The target was a DUF4174 domain-containing protein from Maribacter sp.

Target sequence (possibly one domain of the protein): MNSLKIILLLIMMQSVYTNAQDLTDYTWKNRVLILYKNKSNIEEISSAVKEVKQNNIEFKERDLLVFIYEDGEFLNTSNKTINLRSPNTLPKSHEGYILIGKDGSIKLKELYPINLEHLFNRIDSMPMRKSEMKLNN

Starting nanobody, numbered sequentially along the chain: QVQLQESGGGLVQPGGSLRLSCAASGSIFNMLATGWYRQVPGKERELVATIFLGGPTEFADSARGRFTISRGNAKNTVYLQMNNLKPEDTAVYYCWSLYKGKSTEITWGQGTQVTVSS

In silico complex, binder last:
């Protein structure tokens, strides 16, 4: 009895661990900011990451996650590789950053330098964000 | 918790119309958005239409101009009116809802088949 329950739990846990996370797993949970990184934009992305870290509260309020995309891999803002797959709809390259809305669609595609005021204003104009603000208060 | 039940699917000829219904029950006061996905076997689900708290609507490009989404008078039912249906609209249509409990949560209906064939 206990051994079978333990085995079933381990099978369920292994299934979770063995599947690579998809960026689409964040659909309707988070908005996603993708910072594209290459060898020609090191200073631009460094400046963008600094601005992101300085605005942590505003990002958290909007359920806005940040990932760096370099050579087909995702990194966090500490430059550690994340086991995350990109969907086919994500541009494979871009000279700047993109905003993915909670519905999974691209809402902004912009060049560096990052403009957080523009980014936040775009998010706050969306019907989903307005719904959240109506319900949360 | 919120439970969703779809209805209104079926077989229709190209150019025809169908009206899908999504009835919500349970803790419906905290619903942020309700809408429809569709899925062709072997493909990923595709967002079709969404109605948000307060009334705004959004549509996928493939649906814009042919489909409308509305909320019934009782506000616990959402309708997808599908006009000028094409064979490529053939799919299982899933209602979903996004609601605020302790955190934001998603619930799905079981799906209703729409088949557009001559």
């Amino acid at each position: 009895m206990n051994s079978l329950k333990i085995i079933l739990l381990l099978i369920m846990m292994q299934s979770v661990y063995t599947n690579a996370q998809d960026l689409t797993d964040y659909t309707w949970k988070n908005r996603v900011l993708i910072l594209y990184k290459n060898k020609s934009n090191i200073e631009e992305i460094s400046s963008a990451v600094k601005e992101v870290k300085q605005n942590n509260i505003e990002f958290k309020e909007r359920d806005l996650l940040v990932f760096i995309y370099e050579d087909g891999e995702f990194l966090n803002t500490s430059n550690k590789t994340i086991n995350l797959r990109s969907p086919n709809t994500l541009p494979k390259s871009h000279e700047g950053y993109i905003l993915i809305g909670k519905d999974g669609s691209i809402k902004l595609k912009e060049l560096y330098p990052i403009n957080l005021e523009h980014l936040f204003n775009r998010i706050d104009s969306m019907p989903m964000r307005k719904s959240e603000m109506k319900l949360n208060n | 918790q919120v439970q969703l039940q779809e209805s209104g699917g079926g077989l229709v000829q190209p150019g025809g119309s169908l009206r899908l219904s999504c009835a919500a029950s349970g803790s419906i006061f905290n619903m942020l958005a309700t809408g429809w996905y569709r899925q062709v076997p072997g493909k990923e689900r595709e967002l079709v239409a969404t109605i948000f708290l307060g009334g705004p609507t959004e549509f996928a490009d493939s649906a814009r101009g042919r489909f409308t989404i509305s909320r019934g008078n009782a506000k616990n039912t959402v309708y997808l009116q599908m006009n000028n249906l094409k064979p490529e609209d053939t799919a299982v249509y899933y209602c979903w809802s996004l609601y605020k409990g302790k955190s934001t949560e998603i619930t799905w209906g079981q799906g209703t088949q729409v088949t557009v064939s001559s």

Every structure and binding outcome below came from computation, and none was measured.

## Variant 1: G54L/T104N

G54L/T104N was predicted to be helpful and replaced the starting design as the reference. In CDR2, Gly54 had only grazed target Lys134, whereas leucine lay against Lys130, Ser131 and Lys134 on the target helix. In CDR3, Asn104 made a hydrogen bond to the backbone of target Trp28 that threonine had lacked. Either gain could have been responsible.

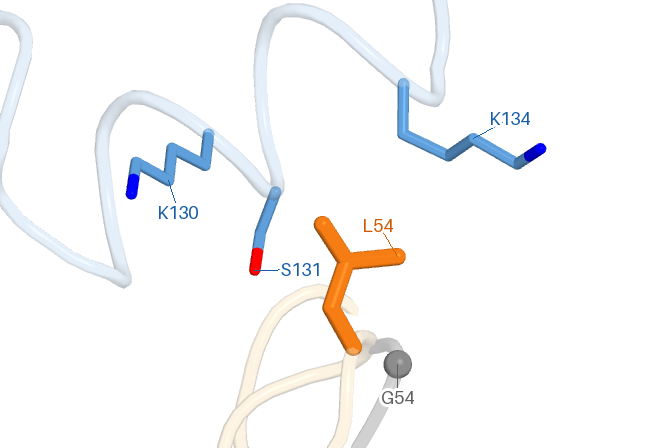
G54L beside Lys130, Ser131 and Lys134, with the old side chain gray, the new one orange and target residues blue. Here and below, any dashes link polar atoms that lie close in one sampled model; the text counts only contacts that most of the models share.

## Variant 2: L32D

With L32D, computed binding went down sharply. In CDR1, Leu32 had nestled against target Met128, Ser131, Glu132 and Leu135, and the variant could not be placed reliably. A carboxylate probably suited neither the nonpolar side chains there nor the negative charge of Glu132.

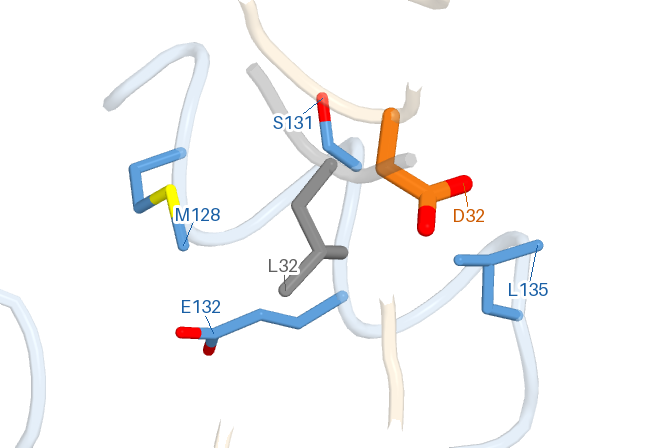
L32D overlaid on the reference pose, with target Met128, Ser131, Glu132 and Leu135.

## Variant 3: L98Y/N104K

L98Y/N104K was predicted to be very harmful. Tyr98 in CDR3 kept leucine's contacts with target Trp28 and Met128. Lys104 gave up the hydrogen bond to the Trp28 backbone and formed a salt bridge with target Asp63, but also approached target Lys102. The lost bond and charge repulsion may have outweighed the bridge, although the bulkier tyrosine could also have contributed.

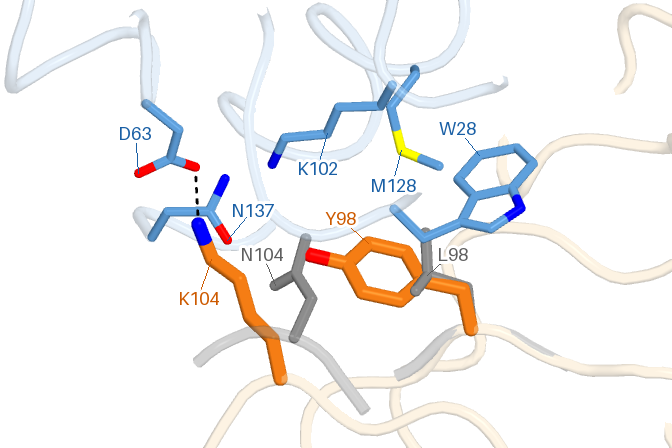
L98Y/N104K with target Trp28, Asp63, Lys102, Met128 and Asn137, the reference overlaid on the new pose.

## Variant 4: L54P

Computed binding went down with L54P. Proline still touched target Lys130 and Ser131 but no longer reached Lys134. Its compact ring may have covered the helix less well or constrained the CDR2 backbone.

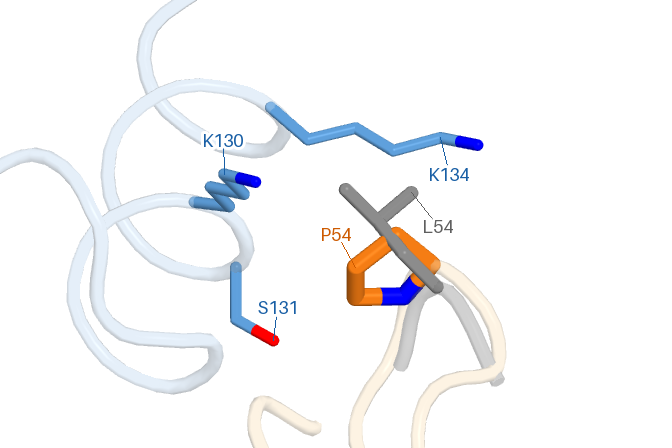
L54P beside target Lys130, Ser131 and Lys134.

## Variant 5: L54I/P56S

Computed binding went up with L54I/P56S, which became the reference. Ile54 exchanged contact with target Lys134 for Pro127, and binder residues 53 and 54 both gained backbone hydrogen bonds to target Ser131. Ser56 touched Pro127 as proline had, while binder Lys100 gained a hydrogen bond to target Asn136. The paired substitutions plausibly let CDR2 settle more snugly on the helix, but their effects were not separated.

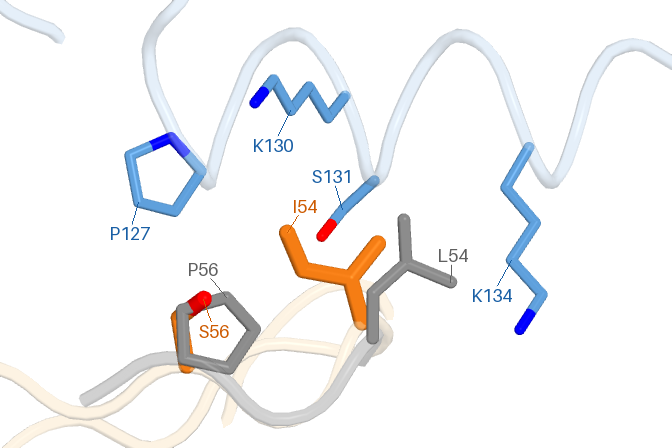
L54I/P56S beside target Pro127, Lys130, Ser131 and Lys134.

## Variant 6: L32R/E105D

L32R/E105D was predicted to be strongly harmful, and no dependable binding geometry emerged. Arginine brought a long, charged side chain to the partly nonpolar site of Leu32, while Glu105 in CDR3 had only brushed target Lys29. Position 32 was therefore the likelier cause.

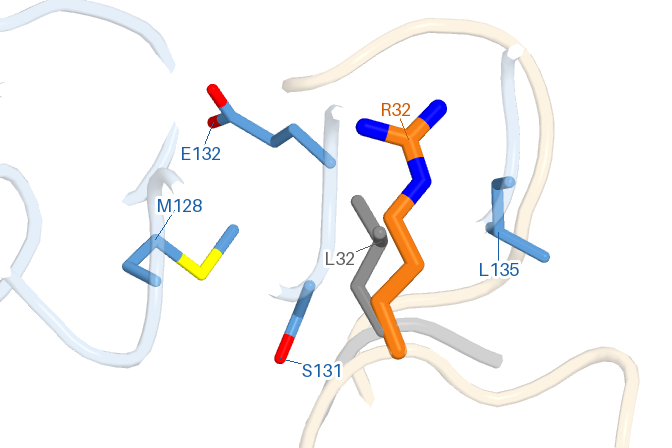
L32R overlaid on the reference pose, with target Met128, Ser131, Glu132 and Leu135.

## Variant 7: L32D/N104I

L32D/N104I sent computed binding far down and left the nanobody's placement uncertain. Asn104 had hydrogen-bonded to target Trp28 and Lys29, and isoleucine lacked its polar side chain. Because L32D alone had already been very damaging, any added cost of N104I could not be judged.

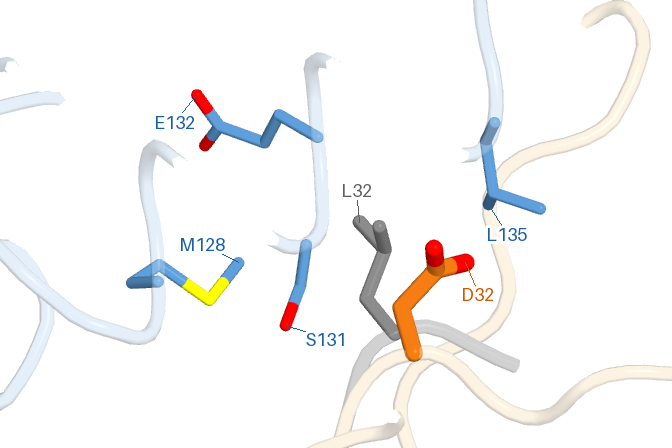
L32D superimposed on the reference pose near target Met128, Ser131, Glu132 and Leu135.

## Variant 8: L32S/K100H

The prediction for L32S/K100H was markedly harmful, with no trustworthy model of the complex. Serine removed most of the nonpolar surface that Leu32 had offered the target helix. Histidine replaced a CDR3 lysine that had rested on target Leu135 and bonded to Asn136. Both substitutions could have mattered.

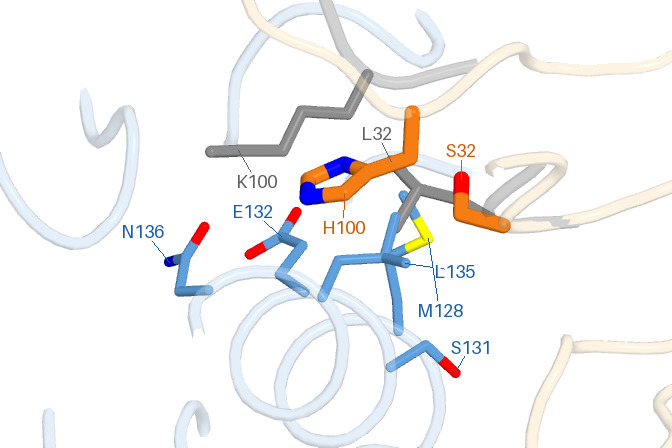
L32S/K100H overlaid on the reference pose, with target Met128, Ser131, Glu132, Leu135 and Asn136.

## Variant 9: N104Q

N104Q alone drove computed binding steeply down. Glutamine retained the amide but added a methylene, and the hydrogen bonds to target Trp28 and Lys29 gave way to a marginal touch on Trp28. The nanobody also shifted, separating its Leu53 from target Lys134. The site thus appeared sensitive to side-chain length as well as polarity.

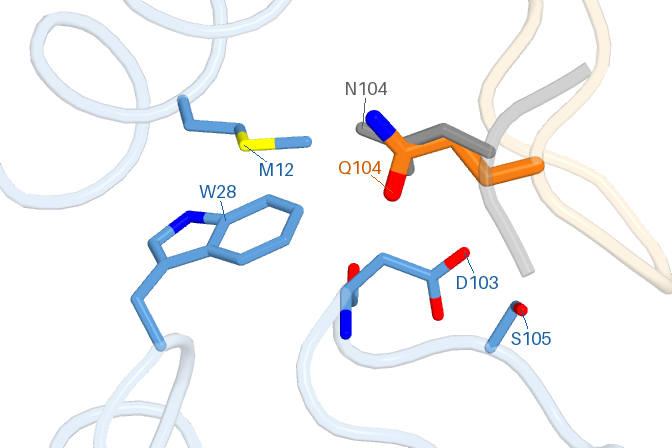
N104Q with target Met12, Trp28, Asp103 and Ser105, the reference overlaid on the new pose.

## Variant 10: W96R/N104E

W96R/N104E was predicted to be severely harmful. In CDR3, arginine replaced an aromatic ring that had leaned on target Trp28, and glutamate replaced the short amide bonded to that residue's backbone. The resulting geometry was too uncertain to interpret, but either new charge could have disrupted the hold on this target loop.

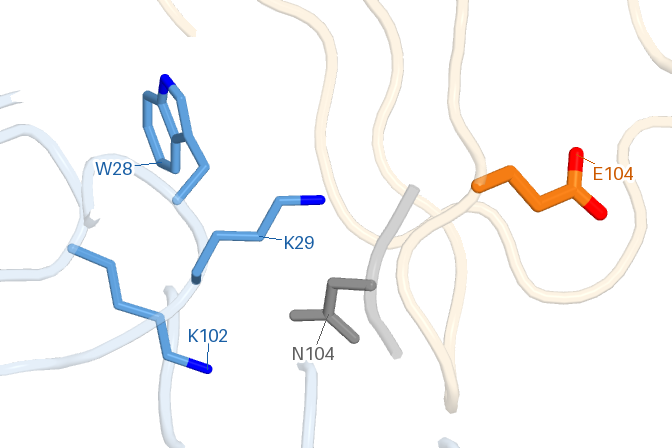
N104E overlaid on the reference pose, with target Trp28, Lys29 and Lys102.

## Variant 11: I54L/N104R

For I54L/N104R, computed binding went down substantially. Leu54 regained target Lys134 but lost Pro127 and the backbone hydrogen bond to Ser131. Arg104 traded the bonds to target Trp28 and Lys29 for salt bridges with Asp63 and Glu132, close to the target's like-charged Lys102. As with lysine, new ion pairs apparently failed to offset the losses.

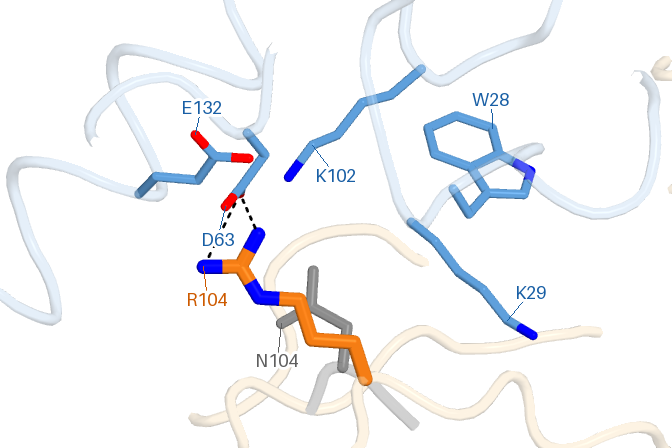
N104R beside target Trp28, Lys29, Asp63, Lys102 and Glu132.

## Variant 12: L32N

L32N was predicted to be highly harmful. Asparagine, similar to leucine in size, touched the same target residues, yet binder Lys100 and Asn104 lost their hydrogen bonds to the target. Together with the earlier substitutions here, this suggested that position 32 needed hydrophobic character, and that a neutral side chain of suitable size was not enough.

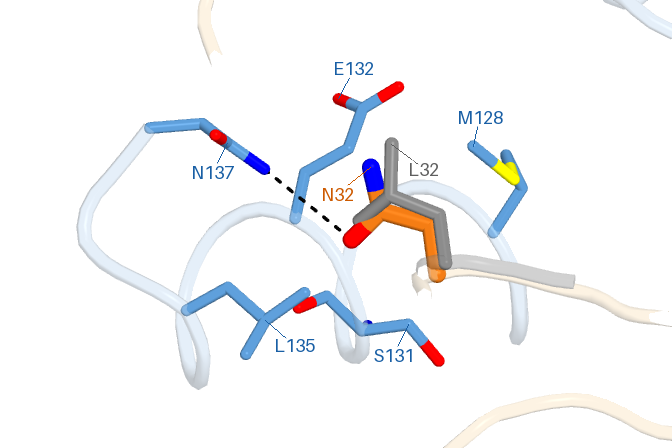
L32N beside target Met128, Ser131, Glu132, Leu135 and Asn137.

## Variant 13: N30G/F52Y

N30G/F52Y was predicted to be harmless, leaving computed binding about level, and was not carried forward. Position 30 in CDR1 remained at the fringe of target Leu135. Tyr52 in CDR2 kept phenylalanine's contacts with target Pro127 and Met128 and added Trp28. The bond from binder Lys100 to target Asn136 disappeared, suggesting that it was dispensable.

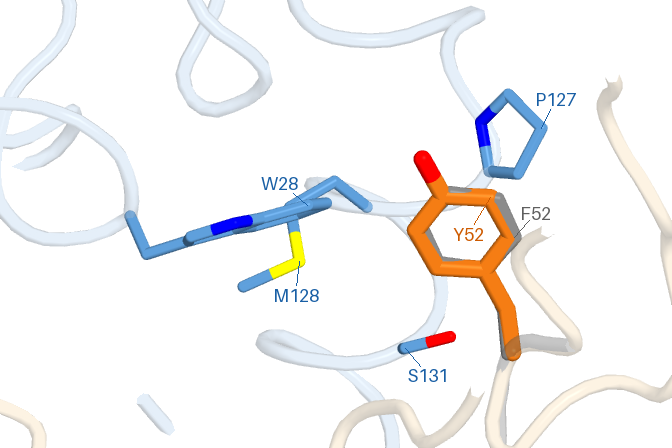
F52Y beside target Trp28, Pro127, Met128 and Ser131.

## Variant 14: L98V

L98V was predicted to be helpful and became the reference. The shorter valine stayed on target Trp28 but withdrew from Met128. Binder Asn104 and Ile106 now rested against target Lys29, although Asn104 lost its backbone hydrogen bond to that residue. Less bulk at position 98 may have allowed CDR3 to fit the target loop more closely.

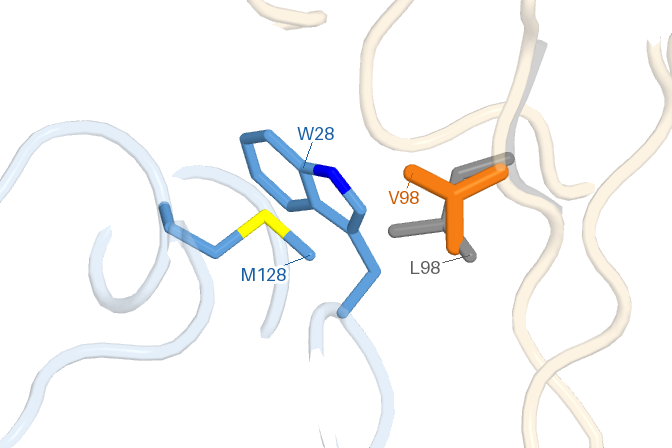
L98V beside target Trp28 and Met128.

## Variant 15: I54G/N104T

I54G/N104T restored two starting residues, and computed binding went down. Glycine lost isoleucine's packing on the target helix and the backbone hydrogen bond to Ser131, while threonine only skimmed target Trp28 and Lys29. This mirrored the first variant, again without separating the two positions.

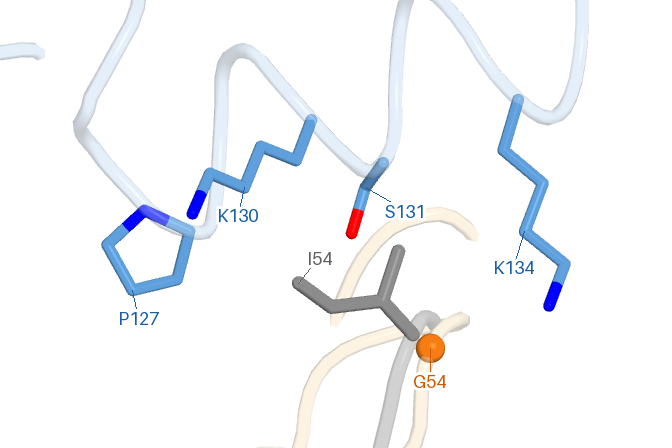
I54G beside target Pro127, Lys130, Ser131 and Lys134.

## Variant 16: A33L/I54W

With A33L/I54W, computed binding went far down and no credible arrangement was found. Ala33 in CDR1 had lightly touched target Met128, and Ile54 already sat against the helix. Both replacements were larger, so crowding at either site was a possible explanation.

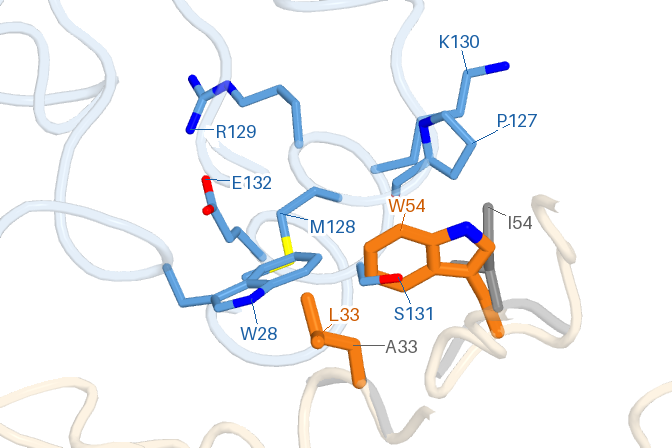
A33L/I54W overlaid on the reference pose, with target Trp28 and Pro127 through Glu132.

## Variant 17: W96L/K100I

W96L/K100I was predicted to be very harmful. Leu96 still met target Trp28, and Ile100 still met target Leu135 but could not bond to Asn136. The contacts explained little, since that bond had been lost before without penalty. Removal of the broad aromatic surface of binder Trp96 may have mattered more.

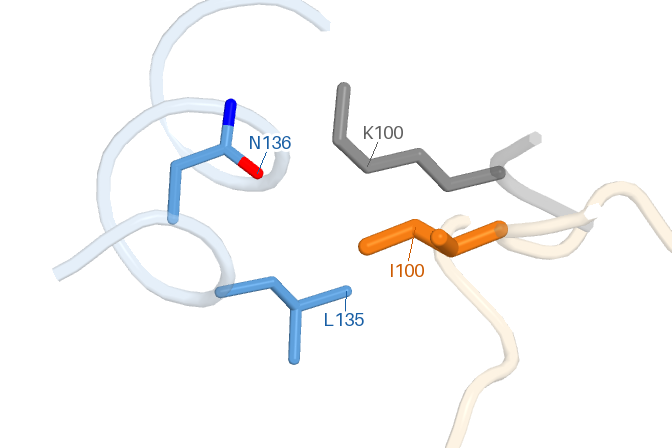
K100I beside target Leu135 and Asn136.

## Final design and target preferences

Variant 14 was the best design overall. It carried G54I/P56S/L98V/T104N, its computed binding was far above that of the starting nanobody, and its interface was predicted with confidence.

Final sequence: QVQLQESGGGLVQPGGSLRLSCAASGSIFNMLATGWYRQVPGKERELVATIFLIGSTEFADSARGRFTISRGNAKNTVYLQMNNLKPEDTAVYYCWSVYKGKSNEITWGQGTQVTVSS

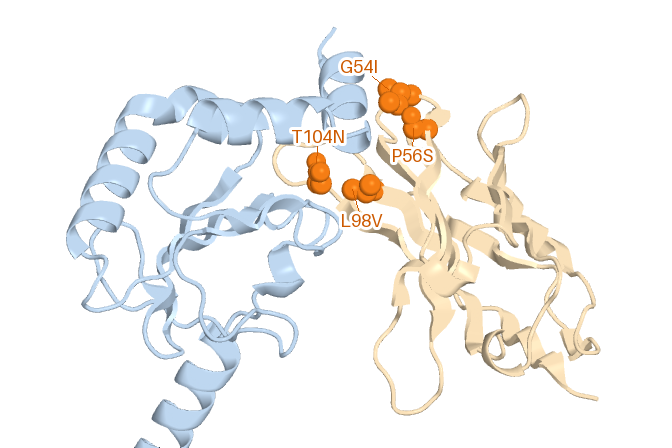
The final complex, with the target pale blue, the binder pale orange and the G54I/P56S/L98V/T104N side chains as orange spheres.

The predictions favored a binder that held two parts of the target: the helical surface from Pro127 to Asn136, and the loop bearing Trp28 and Lys29. Against the helix, they favored hydrophobic leucine at binder position 32 and a medium aliphatic side chain at 54, best as isoleucine paired with Ser56, with CDR2 backbone hydrogen bonds to target Ser131. Either phenylalanine or tyrosine appeared acceptable at 52. Against the loop, they favored the short amide of binder Asn104 and the compact Val98, alongside the retained Trp96, Ile106 and framework Tyr37, which hydrogen-bonded to target Trp28.

The predictions disfavored polar or charged residues at binder position 32, proline at 54 and a longer amide at 104. Evidence from paired substitutions alone also argued against charge at 104, even when it formed salt bridges, against added bulk at 33 or 54, and against replacing Trp96 or Lys100.